User: The target is a DUF2642 domain-containing protein from Bacillales, and the binder is an antibody Fv.

Target sequence: MISDEQLNEYRISGEKIRVVRDGLESNDIKGIVLAWDETQVMIRRPNRRVVKLDRNYIFQPFTEPRADVLS

Starting design: VH: QVQLVQSGAEVKKPGSSVKVSCKASGGNFLQSIFSWVRQAPGQGLEYLGYIDPDDGDARYNQKFKGRVTITADKSTSTAYMELSSLRSEDTAVYYCARKIYGSYDGPALAYWGQGTMVTVSS VL: DVVMTQSPLSLPVTLGQPASISCRSSQSLLYEKIINFLYWFQQRPGQSPRRLIYKASNRASGVPDRFSGSGSGTDFTLKISRVEAEDVGVYYCMQDLEFPDTFGQGTKLEIK

Folding the sequences together gives this model.
């Protein structure tokens, strides 16, 4: 599970994050970290919508190679 | 140095279309959001929409009822805005504006082009 | 659409004196009690807009510290502690919480 320190670095930098949810790249969520709690991370997408995502997903910089996830 | 250079002024007749270009240099083009904003003479600012050139995701202000199309060309680092069915009230300066992800503070119009005057007259 | 209302629309100020510009939104810009999606822009005569303040109170890079933003929810203020000749222009607030982004009407700052 992603740490508070890493999430705070993403929040401060404003960098685009890829959220890998399963083995299908089409199911990825992309956006900026706004806030989080113990179980969820809030991501703001370019279209202005905010989604709350399971904190156990993989949150990585958009520029890094997509993590490999076995479903 | 981030720069946005727009195409030159245009004079158009009602009912025609205009396509304004915005060439970006500096920063990562694919880690950017390009927005278009217009300003009628002596008036305030009006948001038209944006494009994410990474995946082509674009969204338009409903006020324009499908007359606006925003695109991006990765190979030339250029964003475009096309406005169709021009009317005299579309006479304005059209700006492109850019947000670059990373060392910045979130989604905002951080960098602006010089503006392109579009005049619609018969 | 979120309506942004600025006051005053015209602001004559003596050089070296403070200036204050108000912006009110038709709905709260405070998301999840954490983030205000409110921005300030400056447009000098004949120039493109320039971002001054993001998320209500954060000064953008390269903006002099005489500029400050404050407020939350529906009421926001841009302050210039000591107006300089280069500050002449029109100031806009903007929100990007709800699409489409919307701007206030602008406040024209002039040296009297």
């Amino acid at each position: 599970m992603i740490s508070d320190e890493q999430l705070n670095e993403y929040r401060i930098s404003g960098e685009k994050i890829r959220v890998v949810r399963d083995g299908l790249e089409s199911n990825d969520i992309k956006g900026i970290v706004l806030a989080w709690d113990e179980t969820q991370v809030m991501i703001r997408r370019p279209n202005r919508r905010v989604v709350k995502l399971d904190r156990n997903y993989i949150f990585q910089p958009f520029t890094e190679p997509r993590a490999d996830v076995l479903s | 140095q981030v720069q946005l250079v727009q195409s030159g002024a245009e004079v158009k007749k009602p009912g025609s279309s205009v396509k304004v270009s915005c060439k970006a240099s500096g920063g990562n083009f694919l880690q950017s959001i390009f927005s278009w904003v217009r300003q009628a003479p002596g008036q305030g600012l009006e948001y038209l929409g944006y494009i994410d050139p990474d995946d082509g995701d674009a969204r338009y202000n409903q006020k324009f009822k499908g007359r606006v199309t925003i695109t991006a060309d990765k190979s030339t680092s250029t964003a475009y805005m096309e406005l169709s069915s021009l009317r005299s009230e579309d006479t304005a300066v059209y700006y492109c504006a850019r947000k670059i992800y990373g060392s910045y503070d979130g989604p905002a119009l951080a960098y602006w082009g010089q503006g392109t005057m579009v005049t619609v007259s018969s | 659409d979120v309506v942004m209302t600025q006051s005053p629309l015209s602001l004559p100020v003596t050089l070296g004196q403070p200036a204050s510009i108000s912006c009110r939104s038709s709905q709260s810009l405070l998301y999840e009690k954490i983030i205000n999606f409110l921005y300030w822009f400056q447009q000098r005569p004949g120039q493109s807009p320039r971002r001054l303040i993001y998320k209500a109170s954060n000064r953008a890079s390269g903006v002099p510290d005489r500029f400050s933003g404050s407020g939350s929810g529906t009421d926001f203020t841009l302050k210039i502690s000591r107006v300089e000749a280069e500050d002449v222009g029109v100031y806009y607030c903007m929100q990007d919480l709800e699409f489409p982004d919307t701007f206030g009407q602008g406040t024209k700052l002039e040296i009297k």

Where does the antibody sit?

Reply: It covers a site of strands and loops rich in basic residues. The heavy chain places aspartates against target Lys16 and Lys30, while acidic light-chain residues pair with target Arg44, Arg48 and Lys52. Target Ile32, Leu34, Met42 and Val50 offer nonpolar surface. All structures and binding outcomes here come from computed models of the complex, not from measurements. Numbering runs sequentially along each chain, rather than following an antibody scheme.

User: Is the heavy Q31F candidate worse at binding the target than the starting design?

Reply: Yes, it is predicted to be worse. Heavy Gln31, in CDR-H1, rests against target Thr63. With phenylalanine there, the antibody cannot be placed reliably. The rigid ring may fit poorly, but no dependable contacts confirm that. The starting design remains the current lead.

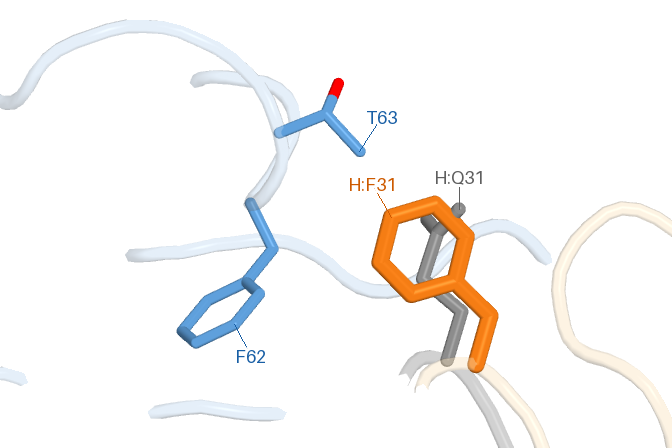
Heavy Q31F beside target Phe62 and Thr63, with the old side chain gray, the new one orange and target residues blue. Here and below, any dashes link polar atoms that lie close in one sampled model; the text goes by what most predictions agree on, which may be fewer bonds.

User: What's the binding outcome of heavy K99Q?

Reply: No meaningful shift is predicted. Heavy Lys99, in CDR-H3, only grazes target Ile32, and glutamine makes no lasting contact, so this charge seems dispensable. Elsewhere, light Asp96 gains a backbone hydrogen bond to target Arg48, while light Tyr31 leaves target Met42. The change is not carried forward.

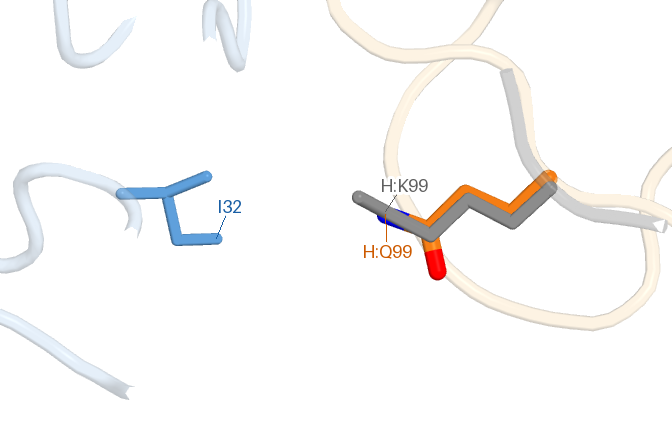
Heavy K99Q near target Ile32.

User: What does heavy Y101A with heavy G102Y do to binding?

Reply: It weakens predicted binding, so the current lead stands. Heavy Tyr101 lies across target Glu15, Lys16 and Ile32, while heavy Gly102 skims target Ser13 through Glu15. The candidate has no trustworthy arrangement on the target. Removing the ring could cost packing and replacing glycine could cause crowding, but the effects cannot be separated.

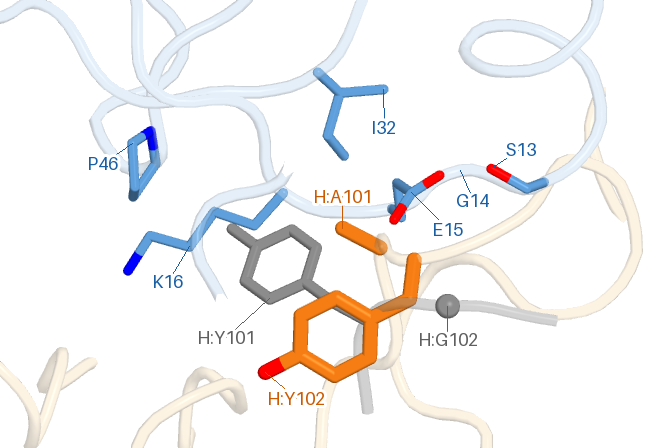
Heavy Y101A and G102Y laid onto the earlier design's pose, near target Gly14, Glu15, Lys16 and Ile32.

User: Light F99L: keep or toss, binding-wise?

Reply: Keep; predicted binding improves greatly. Light Phe99, in CDR-L3, hardly reaches target Arg48, whereas leucine nestles against both Asn47 and Arg48 of the target. Light Asp96 also settles against that arginine, although heavy Arg59 loses its hydrogen bond to the target Asn47 backbone. The smaller, more flexible side chain probably fits this turn better. This becomes the current lead.

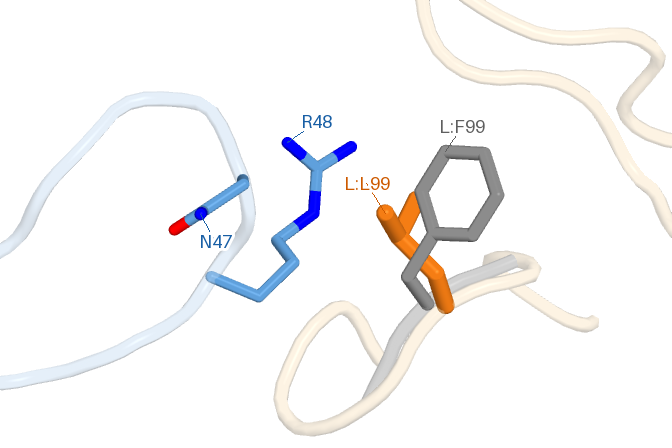
Light F99L beside target Asn47 and Arg48.

User: Could you estimate whether heavy I33Y, Y101F and G102T with light E32W strengthen, weaken or preserve binding?

Reply: They weaken it greatly, by this estimate, and are dropped. In the current lead, heavy Ile33 touches target Pro46, heavy Tyr101 covers target Lys16 and Ile32, and heavy Gly102 shares a backbone hydrogen bond with target Gly14. Light Glu32 forms a salt bridge with target Lys52, which tryptophan cannot do. The new complex is too uncertain to single out a cause.

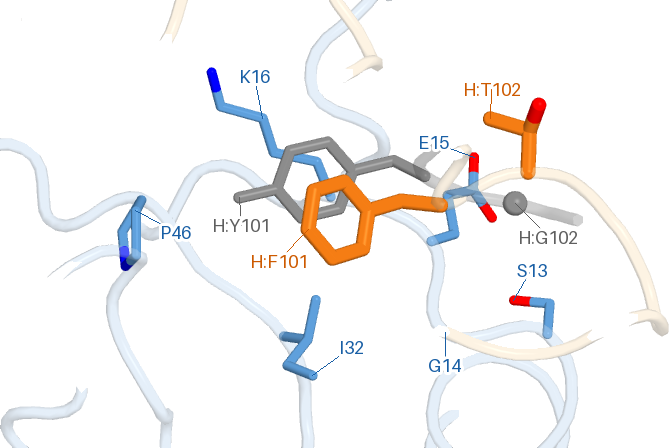
Heavy Y101F and G102T near target Gly14, Lys16, Ile32 and Pro46.

User: Is the candidate with heavy L30K and K99R plus light L29V and L99F a stronger binder?

Reply: No, it is predicted to be much weaker, and is set aside. Heavy Lys30 newly brushes target Lys16, heavy Arg99 stays marginal at target Ile32, and light position 29 remains out of contact. Restoring light Phe99 gives up packing against target Asn47, and light Asp96 no longer leans on target Arg48, though heavy Arg59 regains its hydrogen bond. That reversal is the likeliest cause, since the opposite change helps on its own.

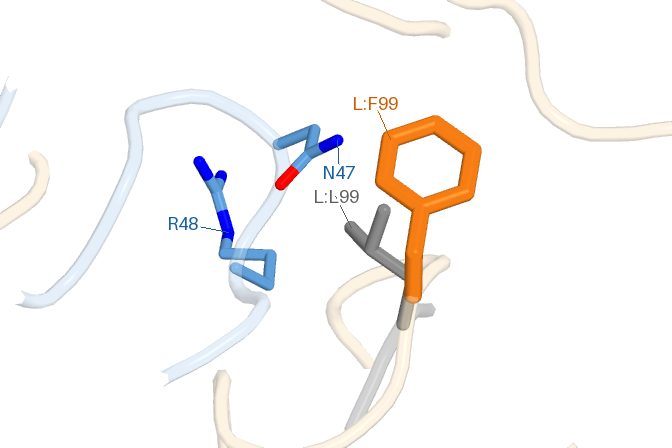
Light L99F beside target Asn47 and Arg48.

User: Is the candidate with light K55D, L99G and D101I worse at binding than the current lead?

Reply: Yes, far worse in the prediction, so the lead holds. Light Lys55 only skirts target Leu34, but light Leu99 fits against target Asn47 and Arg48, and light Asp101 forms a salt bridge with that arginine. No reliable complex emerges, plausibly because target Arg48 loses a packing partner and a countercharge together.

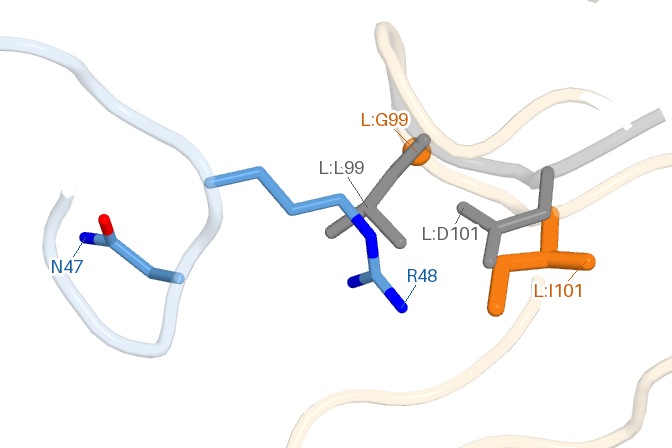
Light L99G and D101I beside target Asn47 and Arg48.

User: What's the binding outcome of heavy Y104P with light L29V and L97F?

Reply: A predicted improvement, and all three enter the current lead. Heavy Tyr104 contacts target Ile12 and Ser13, with a backbone hydrogen bond to the serine; proline keeps only a faint touch there. Light Val29 makes no steady contact, and light Phe97 retains the backbone hydrogen bond to target Arg44. Light Tyr31 gains packing against target Leu34, but the contacts do not clearly explain the improvement.

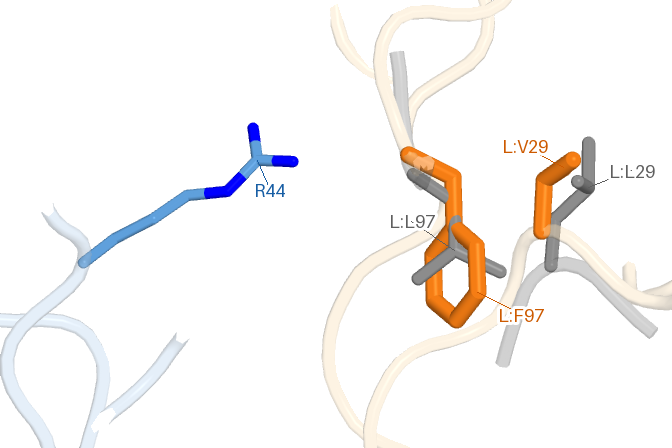
Light L97F and L29V, shown with target Arg44.

User: What does heavy Q31A with light I35V do to binding?

Reply: It strengthens modelled binding, and both changes carry forward. Heavy Ala31 sits against target Phe62, where glutamine meets target Thr63 instead. Light Val35 has less contact with target Leu34 than isoleucine does, while light Ile34 now reaches target Ala35 and light Tyr31 leaves target Met42. Smaller side chains may let the loops settle differently, though neither change can take the credit alone.

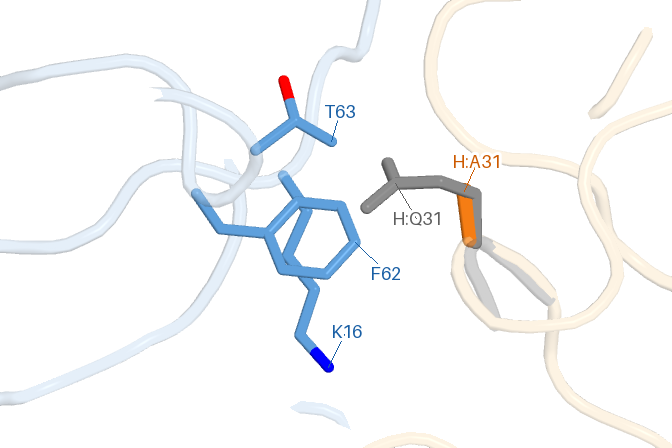
Heavy Q31A near target Lys16, Phe62 and Thr63.

User: Heavy L109F: keep or toss?

Reply: Toss; computed binding worsens. Neither side chain at this CDR-H3 position steadily touches the target. Yet hydrogen bonds vanish between heavy Tyr47 and target Arg48, and between heavy Gly102 and target Gly14, while heavy Leu30 picks up contacts with target Lys16 and Phe62. The larger ring may shift the interface from within the antibody.

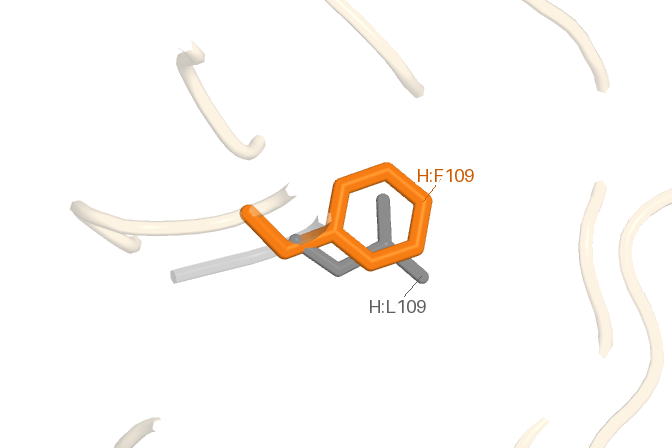
Heavy L109F, with no target residue close enough to be drawn.

User: What's your best estimate for heavy D54V and G102K with light Y31D and V35E: is binding strengthened, weakened or preserved?

Reply: Greatly weakened, by this estimate, so none is kept. Heavy Val54 still touches target Phe62 but lacks aspartate's salt bridges to target Lys16 and Lys30. Heavy Lys102 meets target Glu15, losing the backbone bond to target Gly14. Light Asp31 trades packing on target Leu34 and Val50 for a salt bridge with target Arg44. Light Glu35 pairs with target Arg11, while light Glu32 parts from target Lys52. The new charge pairs apparently cannot repay the losses.

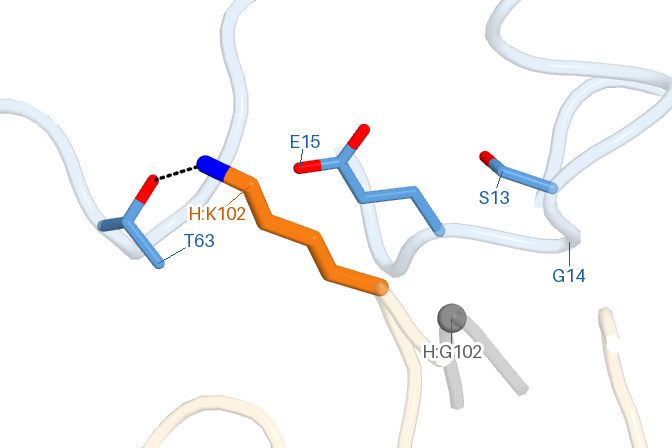
Heavy G102K near target Ser13, Gly14, Glu15 and Thr63.

User: Is the light E98Q candidate a stronger binder?

Reply: No, it is expected to bind about as well, and the current lead keeps glutamate. Either side chain only grazes target Arg48, which suggests that an acid near an arginine adds little unless they actually pair.

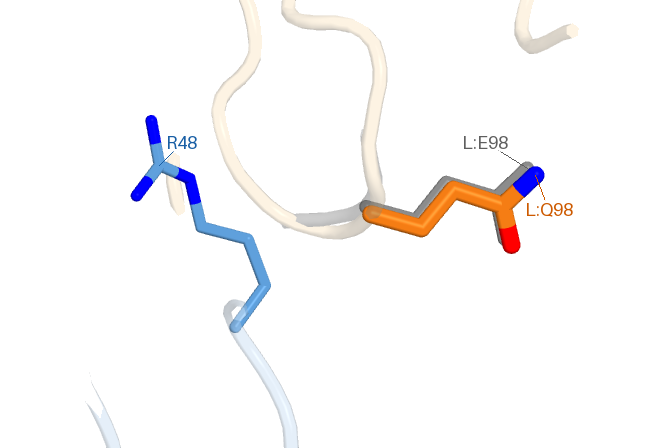
Light E98Q near target Arg48.

User: Is the candidate with heavy A31F and Y101Q plus light F97E worse at binding than the current lead?

Reply: Yes, it is predicted to be far worse, and is dropped. Heavy Phe31 touches target Thr63 as well as Phe62, and light Glu97 preserves the backbone bond to target Arg44. Heavy Gln101 hydrogen-bonds to the target Lys16 backbone but abandons target Ile32, and heavy Gly102 loses its bond to target Gly14. Losing the aromatic cover may matter, as may phenylalanine at heavy position 31, already unfavorable alone.

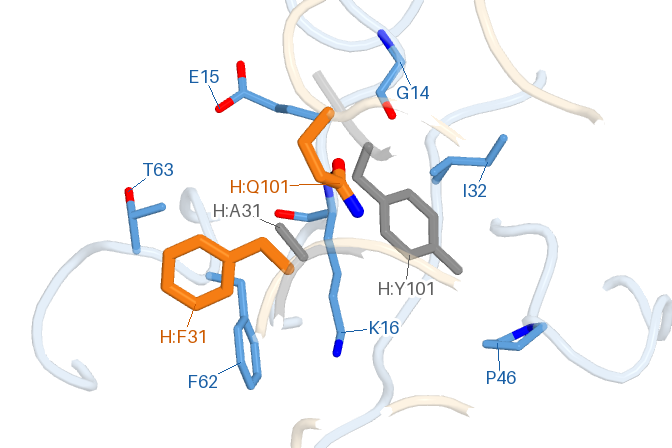
Heavy Y101Q and A31F near target Lys16, Ile32, Phe62 and Thr63.

User: What's the binding outcome of heavy A31I with heavy G102H?

Reply: A large predicted reduction, leaving the current lead in place. Heavy Ile31 extends beyond target Phe62 to target Lys16 and Thr63. Heavy His102 packs against and hydrogen-bonds to target Glu15, but glycine's backbone bond to target Gly14 is gone. Close backbone approach may be worth more here than added side-chain contact.

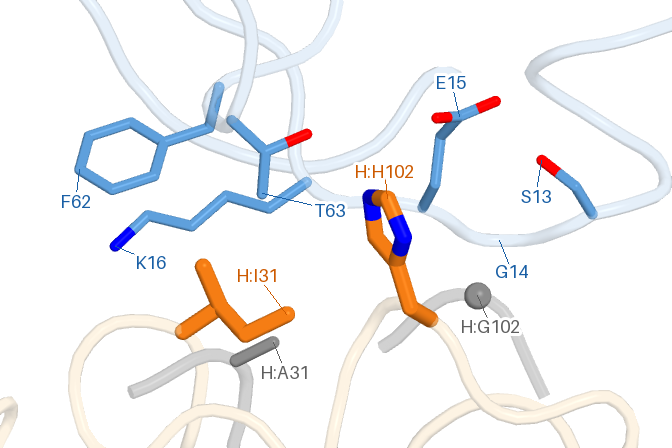
Heavy G102H and A31I near target Gly14, Glu15, Lys16 and Phe62.

User: What do heavy I33V, Y101F, S103T and P107D do to binding?

Reply: They strengthen it in the model, and this becomes the current lead. Heavy Phe101 lets go of target Glu15 but still covers target Lys16 and Ile32, so tyrosine's hydroxyl looks unnecessary. Heavy Thr103 pairs backbones with target Ser13, which heavy Ser103 only brushes, and heavy Pro104 now rests there too. Heavy Val33 eases away from target Pro46, and heavy position 107 stays out of contact. Better seating of CDR-H3 is a plausible reason, but no change is isolated.

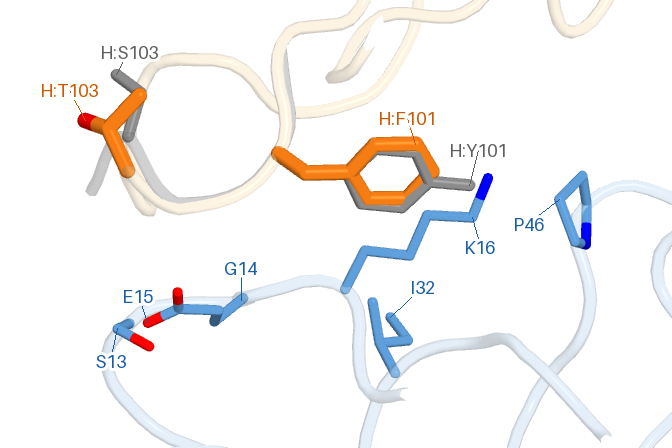
Heavy Y101F and S103T near target Ser13, Gly14, Lys16 and Ile32.

User: Heavy F101A and G102Y with light I34G and F37M: keep or toss?

Reply: Toss; predicted binding worsens sharply. The changes remove heavy Phe101 from target Lys16 and Ile32, and light Phe37 from target Leu34 and Arg44. They also replace heavy Gly102, bonded to target Gly14, and light Ile34, which makes only glancing contact. The resulting placement is unreliable, though the same heavy-chain alanine and tyrosine also fare poorly in an earlier candidate.

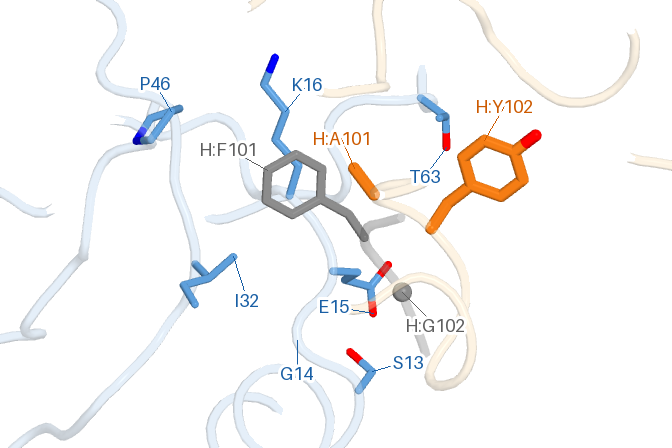
Heavy F101A and G102Y near target Gly14, Glu15, Lys16 and Ile32.

User: Would you estimate that heavy Y50R with light L99I strengthens, weakens or preserves binding?

Reply: Weakens it greatly, by this estimate, so neither is adopted. Heavy Tyr50 lies against target Pro46 and Asn47 and hydrogen-bonds to the latter's backbone, while light Leu99 meets the same turn. The candidate's own contacts are too uncertain to read. Arginine may be repelled by this basic region, and isoleucine's branching may fit less well.

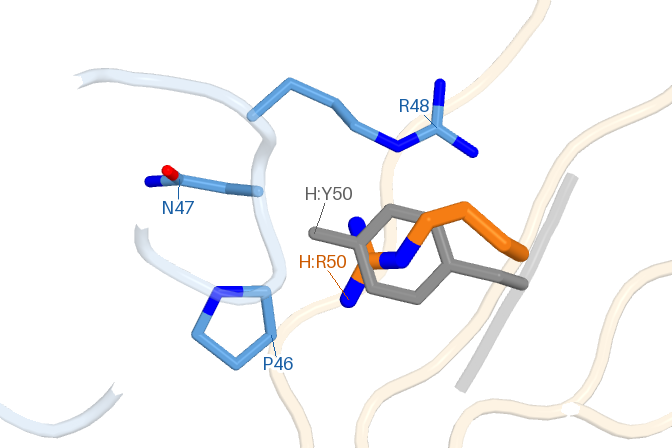
Heavy Y50R beside target Pro46, Asn47 and Arg48.

User: Is the candidate with heavy T103R and light I34V, F97M and L99V a stronger binder?

Reply: No, it is predicted to be weaker, and is not kept. Heavy Arg103 and light Met97 retain the backbone bonds to target Ser13 and Arg44, respectively, and light Val34 firms up contact with target Ala35. But light Val99 no longer reaches target Asn47, heavy Tyr50 loses its hydrogen bond there and its packing on target Pro46, and heavy Pro104 loosens from target Ser13. Valine may be too short at light position 99, though the other changes could contribute.

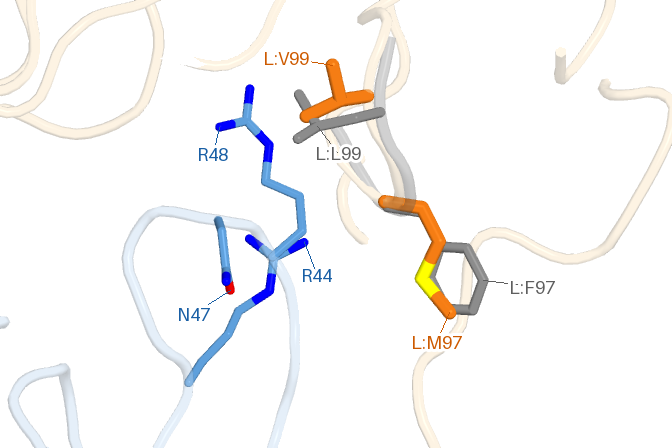
Light L99V and F97M near target Arg44, Asn47 and Arg48.

User: Which design comes out best overall?

Reply: The one carrying heavy Q31A, I33V, Y101F, S103T, Y104P and P107D with light L29V, I35V, L97F and F99L. It is predicted to bind far better than the start, and its interface is modelled with confidence.

Final design: VH: QVQLVQSGAEVKKPGSSVKVSCKASGGNFLASVFSWVRQAPGQGLEYLGYIDPDDGDARYNQKFKGRVTITADKSTSTAYMELSSLRSEDTAVYYCARKIFGTPDGDALAYWGQGTMVTVSS VL: DVVMTQSPLSLPVTLGQPASISCRSSQSVLYEKIVNFLYWFQQRPGQSPRRLIYKASNRASGVPDRFSGSGSGTDFTLKISRVEAEDVGVYYCMQDFELPDTFGQGTKLEIK

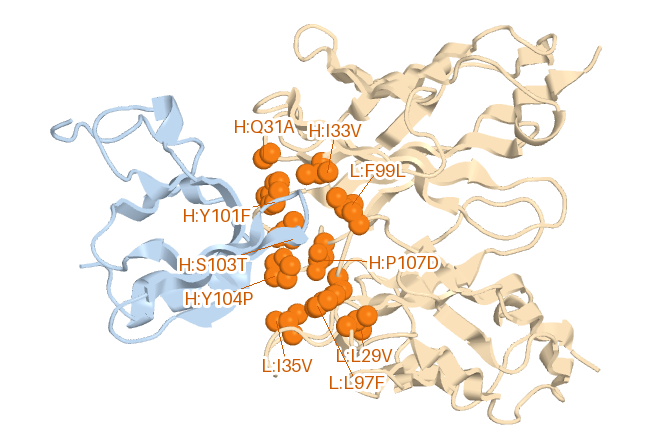
The whole final complex, with the target pale blue, the binder pale orange and side chains that differ from the start as orange spheres.

User: What does this target want from a binder?

Reply: The predictions favor acids facing its basic residues: heavy Asp52 and Asp54 at target Lys16, the latter also at target Lys30, light Asp96 at target Arg44, and light Asp101 at target Arg48. Aromatic rings supply packing, with heavy Phe101 over target Lys16 and Ile32, heavy Tyr50 at target Pro46 and Asn47, and light Tyr31 and Phe37 around target Leu34.

The clearest single preference is leucine at light position 99, against target Asn47 and Arg48. Mostly from combined changes, the predictions also favor a small residue at heavy position 31 and glycine at heavy position 102, with the CDR-H3 backbone bonded to target Ser13 and Gly14.

They disfavor bulky side chains at heavy positions 31 and 102, phenylalanine at heavy position 109, and combinations that remove the ring at heavy position 101 or give up established salt bridges, even when new contacts appear in exchange.